User: An arginine on a target loop meets two acidic side chains and a tyrosine from my 76-residue minibinder. The target is a NUDIX hydrolase from Gammaproteobacteria.

Target: MKYCSQCSALLTRIIPEGDNRLRDVCPECSTIFYQNPKIVAGTLPVYKTNEGNQVLLCKRAIEPRKGYWTLPAGFMENGESTEQAALRETREEANADVLLEQPISMLSIPHIDQVHLFYLAIMNQPEFSSGEESLDVQLFSEDNIPWDNIAFSTVAKTLRYYFKHQRDEHQLKQCLSGTIELSESLRKLEEQEKLKLSSES

Starting binder: SKEKEFEELIEKFKDNPTLKKFLTLIYLLIKPGNSSRKEVEDDLYLALQYQPGVTQEDINYIVEVVNEFLDEMGYR

Predicted starting complex, target first:
């Protein structure tokens, strides 16, 4: 953040009294601007059949990963619960109504200041269609999942967790939780650049 | 060259420190040729999915420049 939203003054980065982190602080009105992680909320919609369960995927219409498959998800808005955000995104991206069950995954991504939260959800009817940002929306059986064309690692981890444990209700209720790390190579580069930037700032 | 275009891309985002830092790291990862295309893409595209203050047109441009540099450097 570059300018104060209260008075338009140029912000300064300082550690306020009683704090331990650099914050953007207005030198004119003394307002402190905190930056917190964003929540991405979505669903893993499941349609149950006699021949096995199918999951709903959305084919991306936009970059990054245009033409790759993902789960319906997006930023949680102020005033929503995580459940409301997951349902809204599922309706917006796939025109699908689902019954939420428990969270199936909650993945922290500290290097981009995000948390990705997916709910297991049940489709009572296989009714869906593309939203504006989806080229296609389809149900996939386990054997037909396009693993080489899954857009993002958080989606792939969530799908693998579901199919690994789909017959184990107790394990599904445990929710996959964890952290998505940068690759080892990027972590080493980030540490080198962090030390360099800290000494130059 | 595609290297120069990538350097200009990083400079374009100088007022977005998080994105500038991340693109600089990606650039430094690509140059030696010791990584894989999958490793670069997995980290990059997760980050680009949701970026505050970045337009879709900018995302399209970043993807184009990064892909062209990867191609020039011989990544598959």
């Amino acid at each position: 953040m570059k300018y104060c939203s209260q008075c338009s003054a140029l912000l300064t980065r300082i550690i306020p009294e009683g704090d331990n982190r650099l914050r953007d602080v207005c030198p004119e009105c003394s307002t402190i601007f905190y930056q917190n992680p964003k929540i991405v909320a979505g669903t893993l919609p499941v349609y149950k059949t006699n021949e096995g369960n199918q999951v709903l995927l959305c084919k991306r219409a936009i970059e990054p990963r245009k033409g790759y498959w993902t789960l319906p998800a997006g930023f949680m808005e102020n005033g929503e619960s995580t459940e409301q955000a997951a349902l809204r995104e599922t309706r917006e991206e796939a025109n699908a109504d689902v019954l939420l069950e428990q969270p199936i995954s909650m993945l922290s991504i500290p290097h981009i200041d995000q948390v990705h939260l997916f709910y297991l959800a049940i489709m009572n009817q296989p009714e869906f269609s593309s939203g504006e940002e989806s080229l296609d929306v389809q149900l996939f059986s386990e054997d037909n999942i396009p693993w080489d064309n899954i857009a993002f690692s958080t989606v792939a981890k969530t799908l693998r967790y579901y199919f690994k444990h789909q017959r184990d209700e107790h394990q599904l209720k445990q929710c996959l939780s964890g952290t998505i790390e940068l690759s080892e190579s990027l972590r080493k580069l980030e540490e080198q650049e962090k030390l360099k930037l800290s000494s130059e700032s | 060259s595609k290297e120069k275009e990538f350097e200009e891309l990083i400079e374009k985002f100088k007022d977005n420190p998080t994105l500038k830092k991340f693109l600089t790291l990606i650039y430094l990862l690509i140059k030696p040729g010791n990584s894989s295309r999958k490793e670069v893409e997995d980290d990059l595209y997760l980050a680009l999915q949701y970026q505050p203050g970045v337009t879709q047109e900018d995302i399209n441009y970043i993807v184009e420049v990064v892909n062209e540099f990867l191609d020039e450097m011989g990544y598959r």

How do we judge swaps at this site?

Expert: Each mutant is compared with the template, meaning the best design so far. The complexes are computer models, and every binding outcome is predicted from them rather than measured.

User: Take Y50S. Binder Tyr50, in a loop, lies against target Val40, Gly74, Phe75 and His116, and hydrogen-bonds to Gln114 and the backbone of Ala73.

Expert: The swap is predicted to destabilize the complex. Serine still touches target Phe75 and bonds to Gln114, but loses the other contacts. It is probably too small to fill the pocket.

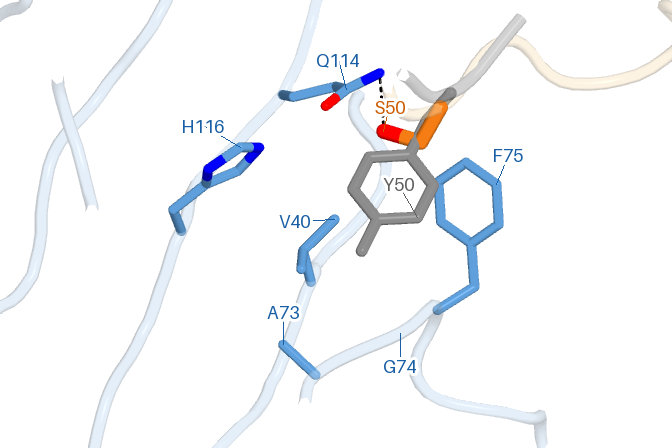
Y50S beside target Val40, Phe75 and His116, with the old side chain gray, the new one orange and target residues blue. The close-ups each come from a single predicted structure, whose polar contacts are dashed; only those that persist from model to model count as bonds in the text.

User: What about L28K with Q56F? Binder Leu28, on helix 2, touches target Leu189 and Glu193. Binder Gln56, on helix 4, touches target Ile62 and bonds to the Glu63 backbone.

Expert: This mutant is predicted to bind more weakly. The lysine forms a salt bridge with target Glu193 but leaves Leu189, while the phenylalanine keeps Ile62 but cannot make the hydrogen bond. Either loss could be responsible, despite a new contact between binder Phe22 and target His111.

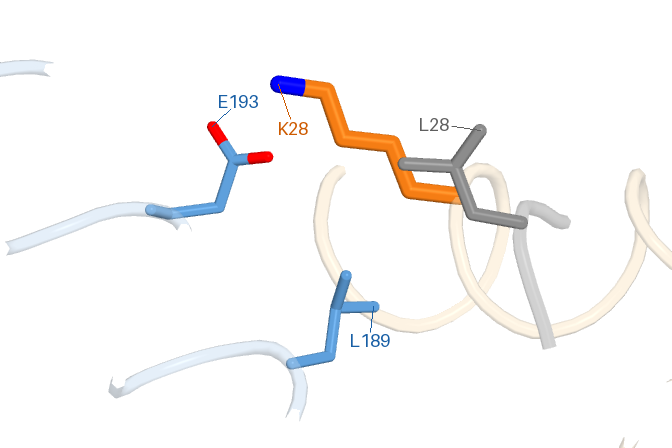
L28K beside target Leu189 and Glu193.

User: And Y45R? Binder Tyr45, on helix 3, rests on target Pro64 and Arg65.

Expert: By the model, it is far less likely to bind. No reliable arrangement emerges, so its contacts are unknown. A positive charge facing target Arg65 may be repelled.

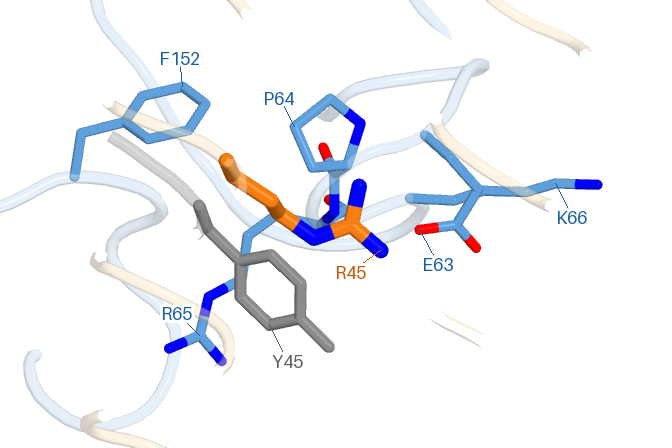
Y45R laid onto the template's pose, near target Pro64, Arg65 and Lys66.

User: Consider K21R, D42A, L48K and I59A. Binder Lys21 and Asp42 form salt bridges with target Glu190 and Arg65, respectively. Binder Leu48 touches target Pro64, and binder Ile59 touches target Glu63.

Expert: Together they are expected to hurt badly, and the binder cannot be placed with confidence. Three swaps alter side chains holding the same target loop, which may explain it, but none is tested alone.

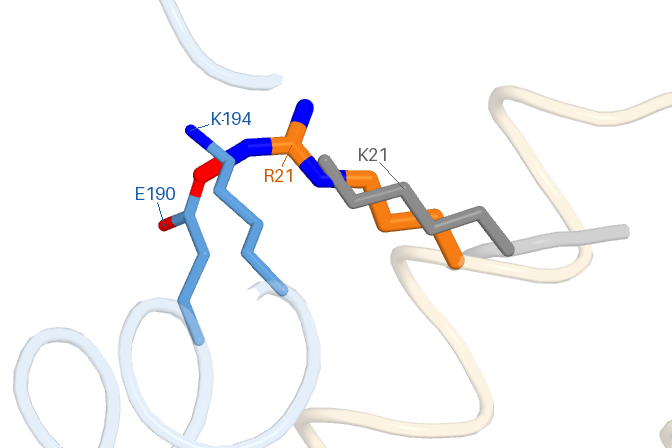
K21R near target Glu190 and Lys194.

User: What does L46E do? Binder Leu46, on helix 3, sits against target Ile109.

Expert: It is predicted to stabilize the complex, and this mutant becomes the template. The glutamate lies against target Phe152 and Ser153, hydrogen-bonding to both the backbone and side chain of that serine. These donors probably suit a carboxylate, and leucine cannot use them. Binder Phe22 and Ile26 also gain contact with target Leu186, though binder Tyr50 loses its bond to target Ala73.

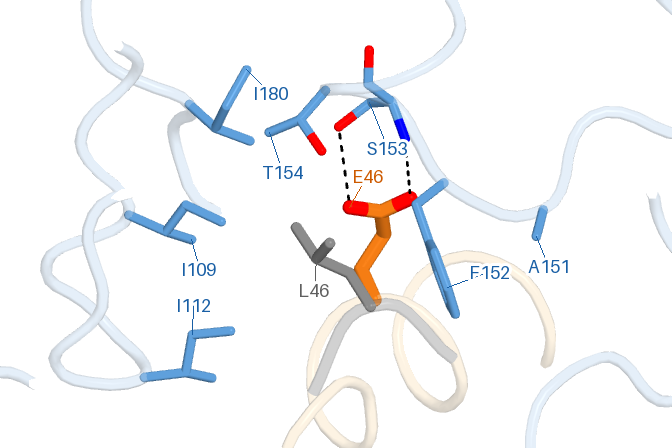
L46E among target Ile109, Phe152 and Ser153.

User: How about T18V with F22Q, on helix 2? Binder Thr18 hydrogen-bonds to target Asp113, and binder Phe22 touches target Leu186.

Expert: The pair is expected to help, and both join the template. Each new side chain settles against target Ile112, and binder Tyr50 regains its bond to target Ala73. Covering the hydrophobic isoleucine may be the benefit, though neither swap can take the credit alone.

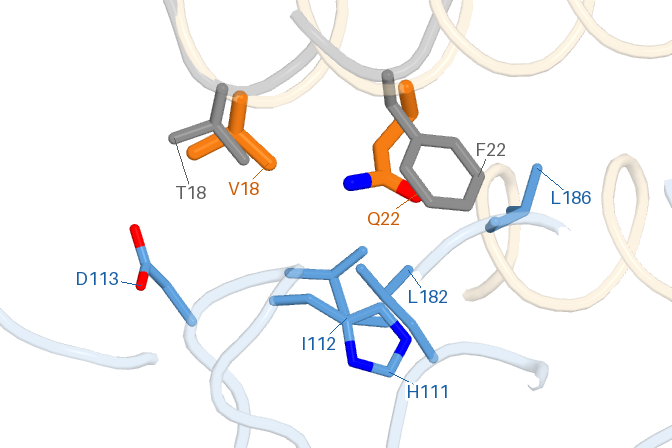
T18V and F22Q near target Ile112, Asp113 and Leu186.

User: And D43K? Binder Asp43, on helix 3, hydrogen-bonds to target Ser183 and touches Leu186.

Expert: The model makes this mutant less likely to bind. Lysine keeps target Leu186 but drops the Ser183 bond, and binder Glu46 leaves target Ser153 for His111. Reversing the charge seems to disturb a wider set of hydrogen bonds.

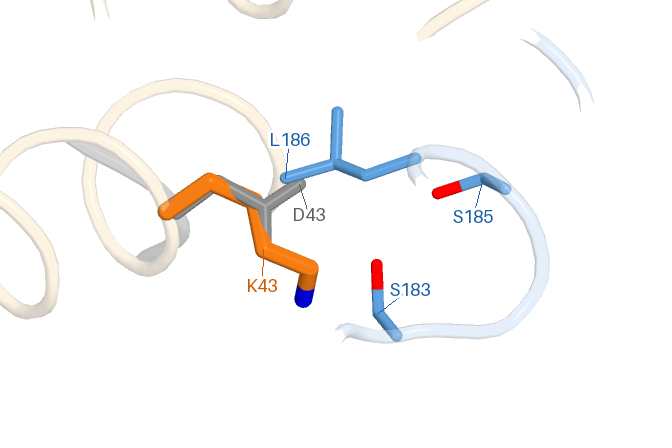
D43K beside target Ser183, Ser185 and Leu186.

User: What of Q22Y? Binder Gln22 lies against target Ile112.

Expert: Weaker binding is predicted. The tyrosine reaches target His111 and Leu182, and the binder shifts. Some contacts form elsewhere, but binder Val18 leaves target Ile112 and binder Asp42 loses its salt bridge to target Arg65. Accommodating the ring may cost more than it returns.

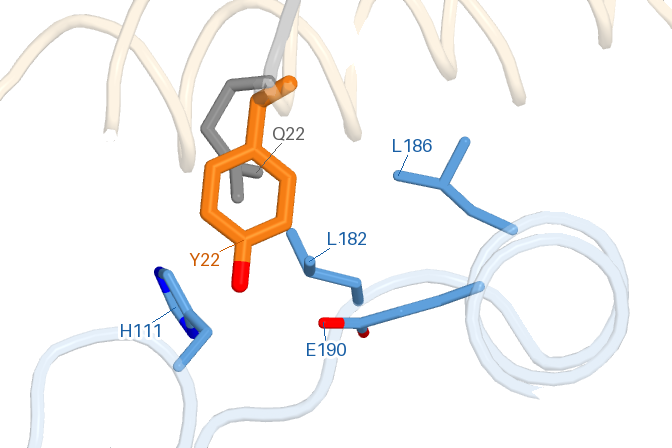
Q22Y near target His111 and Leu182, with the old binder laid onto the new pose.

User: Try P32K with I59K. Binder Pro32, on helix 2, has no lasting target contact, and binder Ile59, on helix 4, touches target Glu63.

Expert: Predicted binding is about the same, so the template stays. Binder Lys32 bonds to target Gln192, while binder Lys59 only grazes target Glu63 and Pro64. Hydrogen bonds to target Ser185 and Ala73 disappear, so gains and losses may cancel.

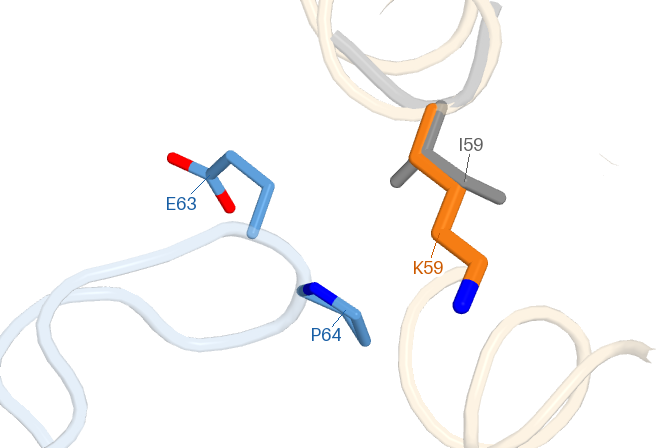
I59K beside target Glu63 and Pro64.

User: And V18E? Binder Val18 rests on target Ile112.

Expert: That is expected to hurt. The glutamate sits close to target Asp113, and neither it nor binder Gln22 holds target Ile112. Repulsion between the acids and lost packing are the likely causes.

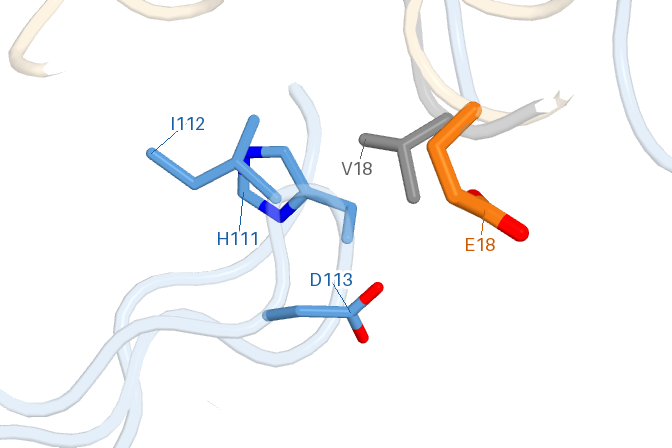
V18E near target Ile112 and Asp113.

User: Suppose we combine D15L, L25T, D43L and E46K. Binder Asp15, in a loop, brushes target Met1 and Lys2, and binder Leu25 touches target Leu189 and Glu190. Binder Asp43 and Glu46 bond to target Ser183 and Ser153, respectively.

Expert: This set is predicted to destabilize the complex severely, leaving no trustworthy pose. Removing both acids that bond to serines is a plausible cause, but the other swaps may contribute.

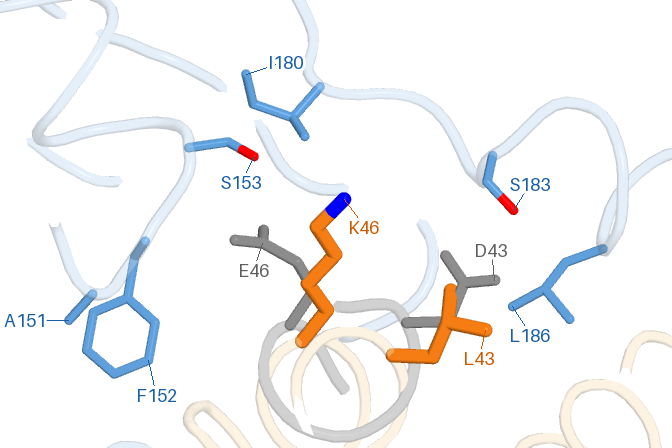
E46K and D43L laid onto the template's pose, near target Ser153, Ser183 and Leu186.

User: What about Y45E? Binder Tyr45 still lies on target Pro64 and Arg65.

Expert: It is expected to make little difference, and the template keeps tyrosine. Glutamate holds both contacts and bonds to the backbone of target Arg65, perhaps offset by repulsion from nearby Glu63. Set beside Y45R, this suggests that the ring is dispensable and that arginine's charge is the likelier problem.

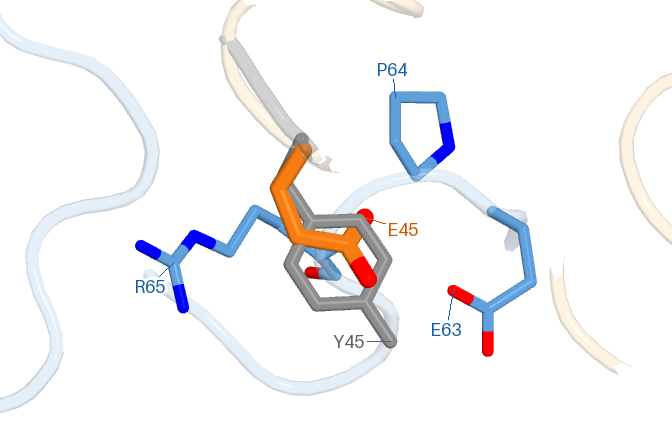
Y45E beside target Glu63, Pro64 and Arg65.

User: Take L19A, Q22M, D43E and I59K. Binder Leu19 makes no regular target contact. The glutamine touches target Ile112, the aspartate target Ser183 and Leu186, and the isoleucine target Glu63.

Expert: By the model, this mutant is about as likely to bind, and it is not carried forward. Methionine spans target His111, Ile112 and Leu182, while glutamate keeps Leu186 and bonds to the Ser183 backbone. The alanine and lysine make little or no contact. Binder Glu46 and Gln49 lose some packing, possibly balancing the gains.

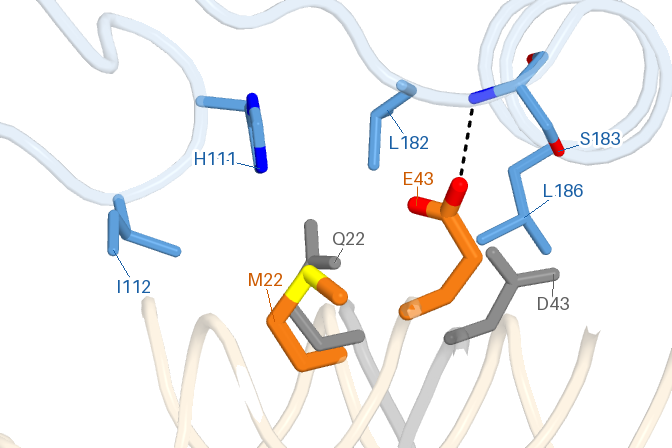
Q22M and D43E near target Ile112, Leu182 and Ser183.

User: How about K20H, P32K, E64K and R76K? None of these binder residues touches the target consistently. Lys20 and Pro32 are on helix 2, Glu64 is on helix 4, and Arg76 ends the chain.

Expert: The mutant is predicted to bind more tightly, and all four swaps enter the template. Binder Lys32 skims target Leu189 and Gln192, and the other three still lack steady contacts. Binder Val18 gains target Asp113, while binder Gln22 loses target Ile112 and binder Glu39 loses its bond to target Ser185. These contacts do not explain the gain.

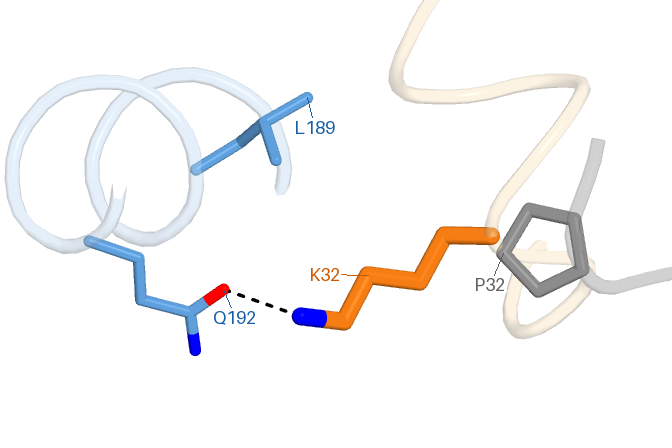
P32K near target Leu189 and Gln192.

User: And D42T with E46P? Binder Asp42 pairs with target Arg65, and binder Glu46 bonds to target Ser153.

Expert: Much weaker binding is predicted. The binder moves, with threonine meeting target Phe152 and Ser153, and proline meeting Ile112, Phe152 and Gln114. Binder Val18 and Ile26 lose their packing. Both carboxylates are gone and proline may distort helix 3, but these effects cannot be separated.

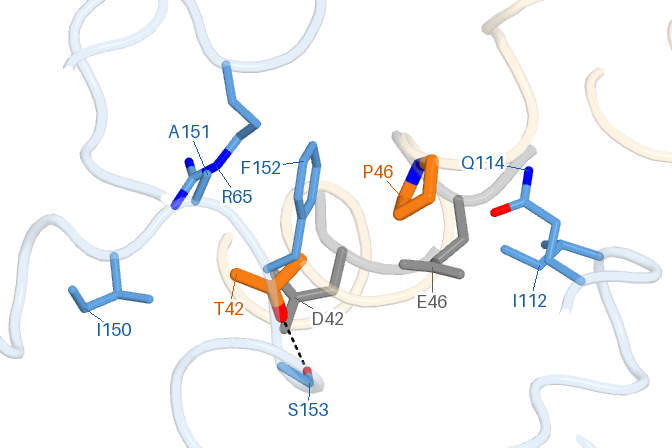
E46P and D42T near target Arg65, Phe152 and Ser153, with the old binder laid onto the new pose.

User: Which design comes out best?

Expert: The template carrying T18V, K20H, F22Q, P32K, L46E, E64K and R76K. It is predicted to bind far more tightly than the start, with a confidently modelled interface.

Final binder: SKEKEFEELIEKFKDNPVLHKQLTLIYLLIKKGNSSRKEVEDDLYEALQYQPGVTQEDINYIVKVVNEFLDEMGYK

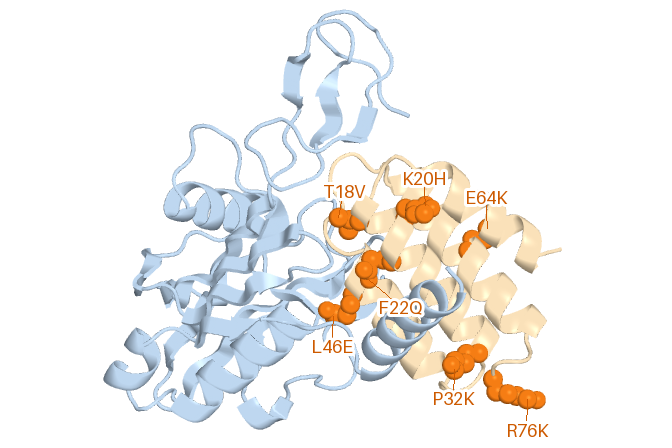
The final complex, with the target pale blue, the binder pale orange and side chains that differ from the start as orange spheres.

User: What does this target want from a binder?

Expert: The predictions favor a large ring at binder position 50 for the pocket around target Phe75, glutamate at 46 for target Ser153, and an acid at 43 for target Ser183. They also favor a small nonpolar residue at binder position 18, against target Ile112. Binder Asp42 facing target Arg65, and helix 2 leucines along target Leu186 to Glu193, look worth keeping, though the evidence comes only from contacts and combined swaps. Binder position 45 accepts tyrosine or glutamate.

On the binder, the predictions argue against serine at 50, arginine at 45, lysine at 43, glutamate at 18 and tyrosine at 22. Lysine and proline at 46 are also suspect, although neither is tested alone.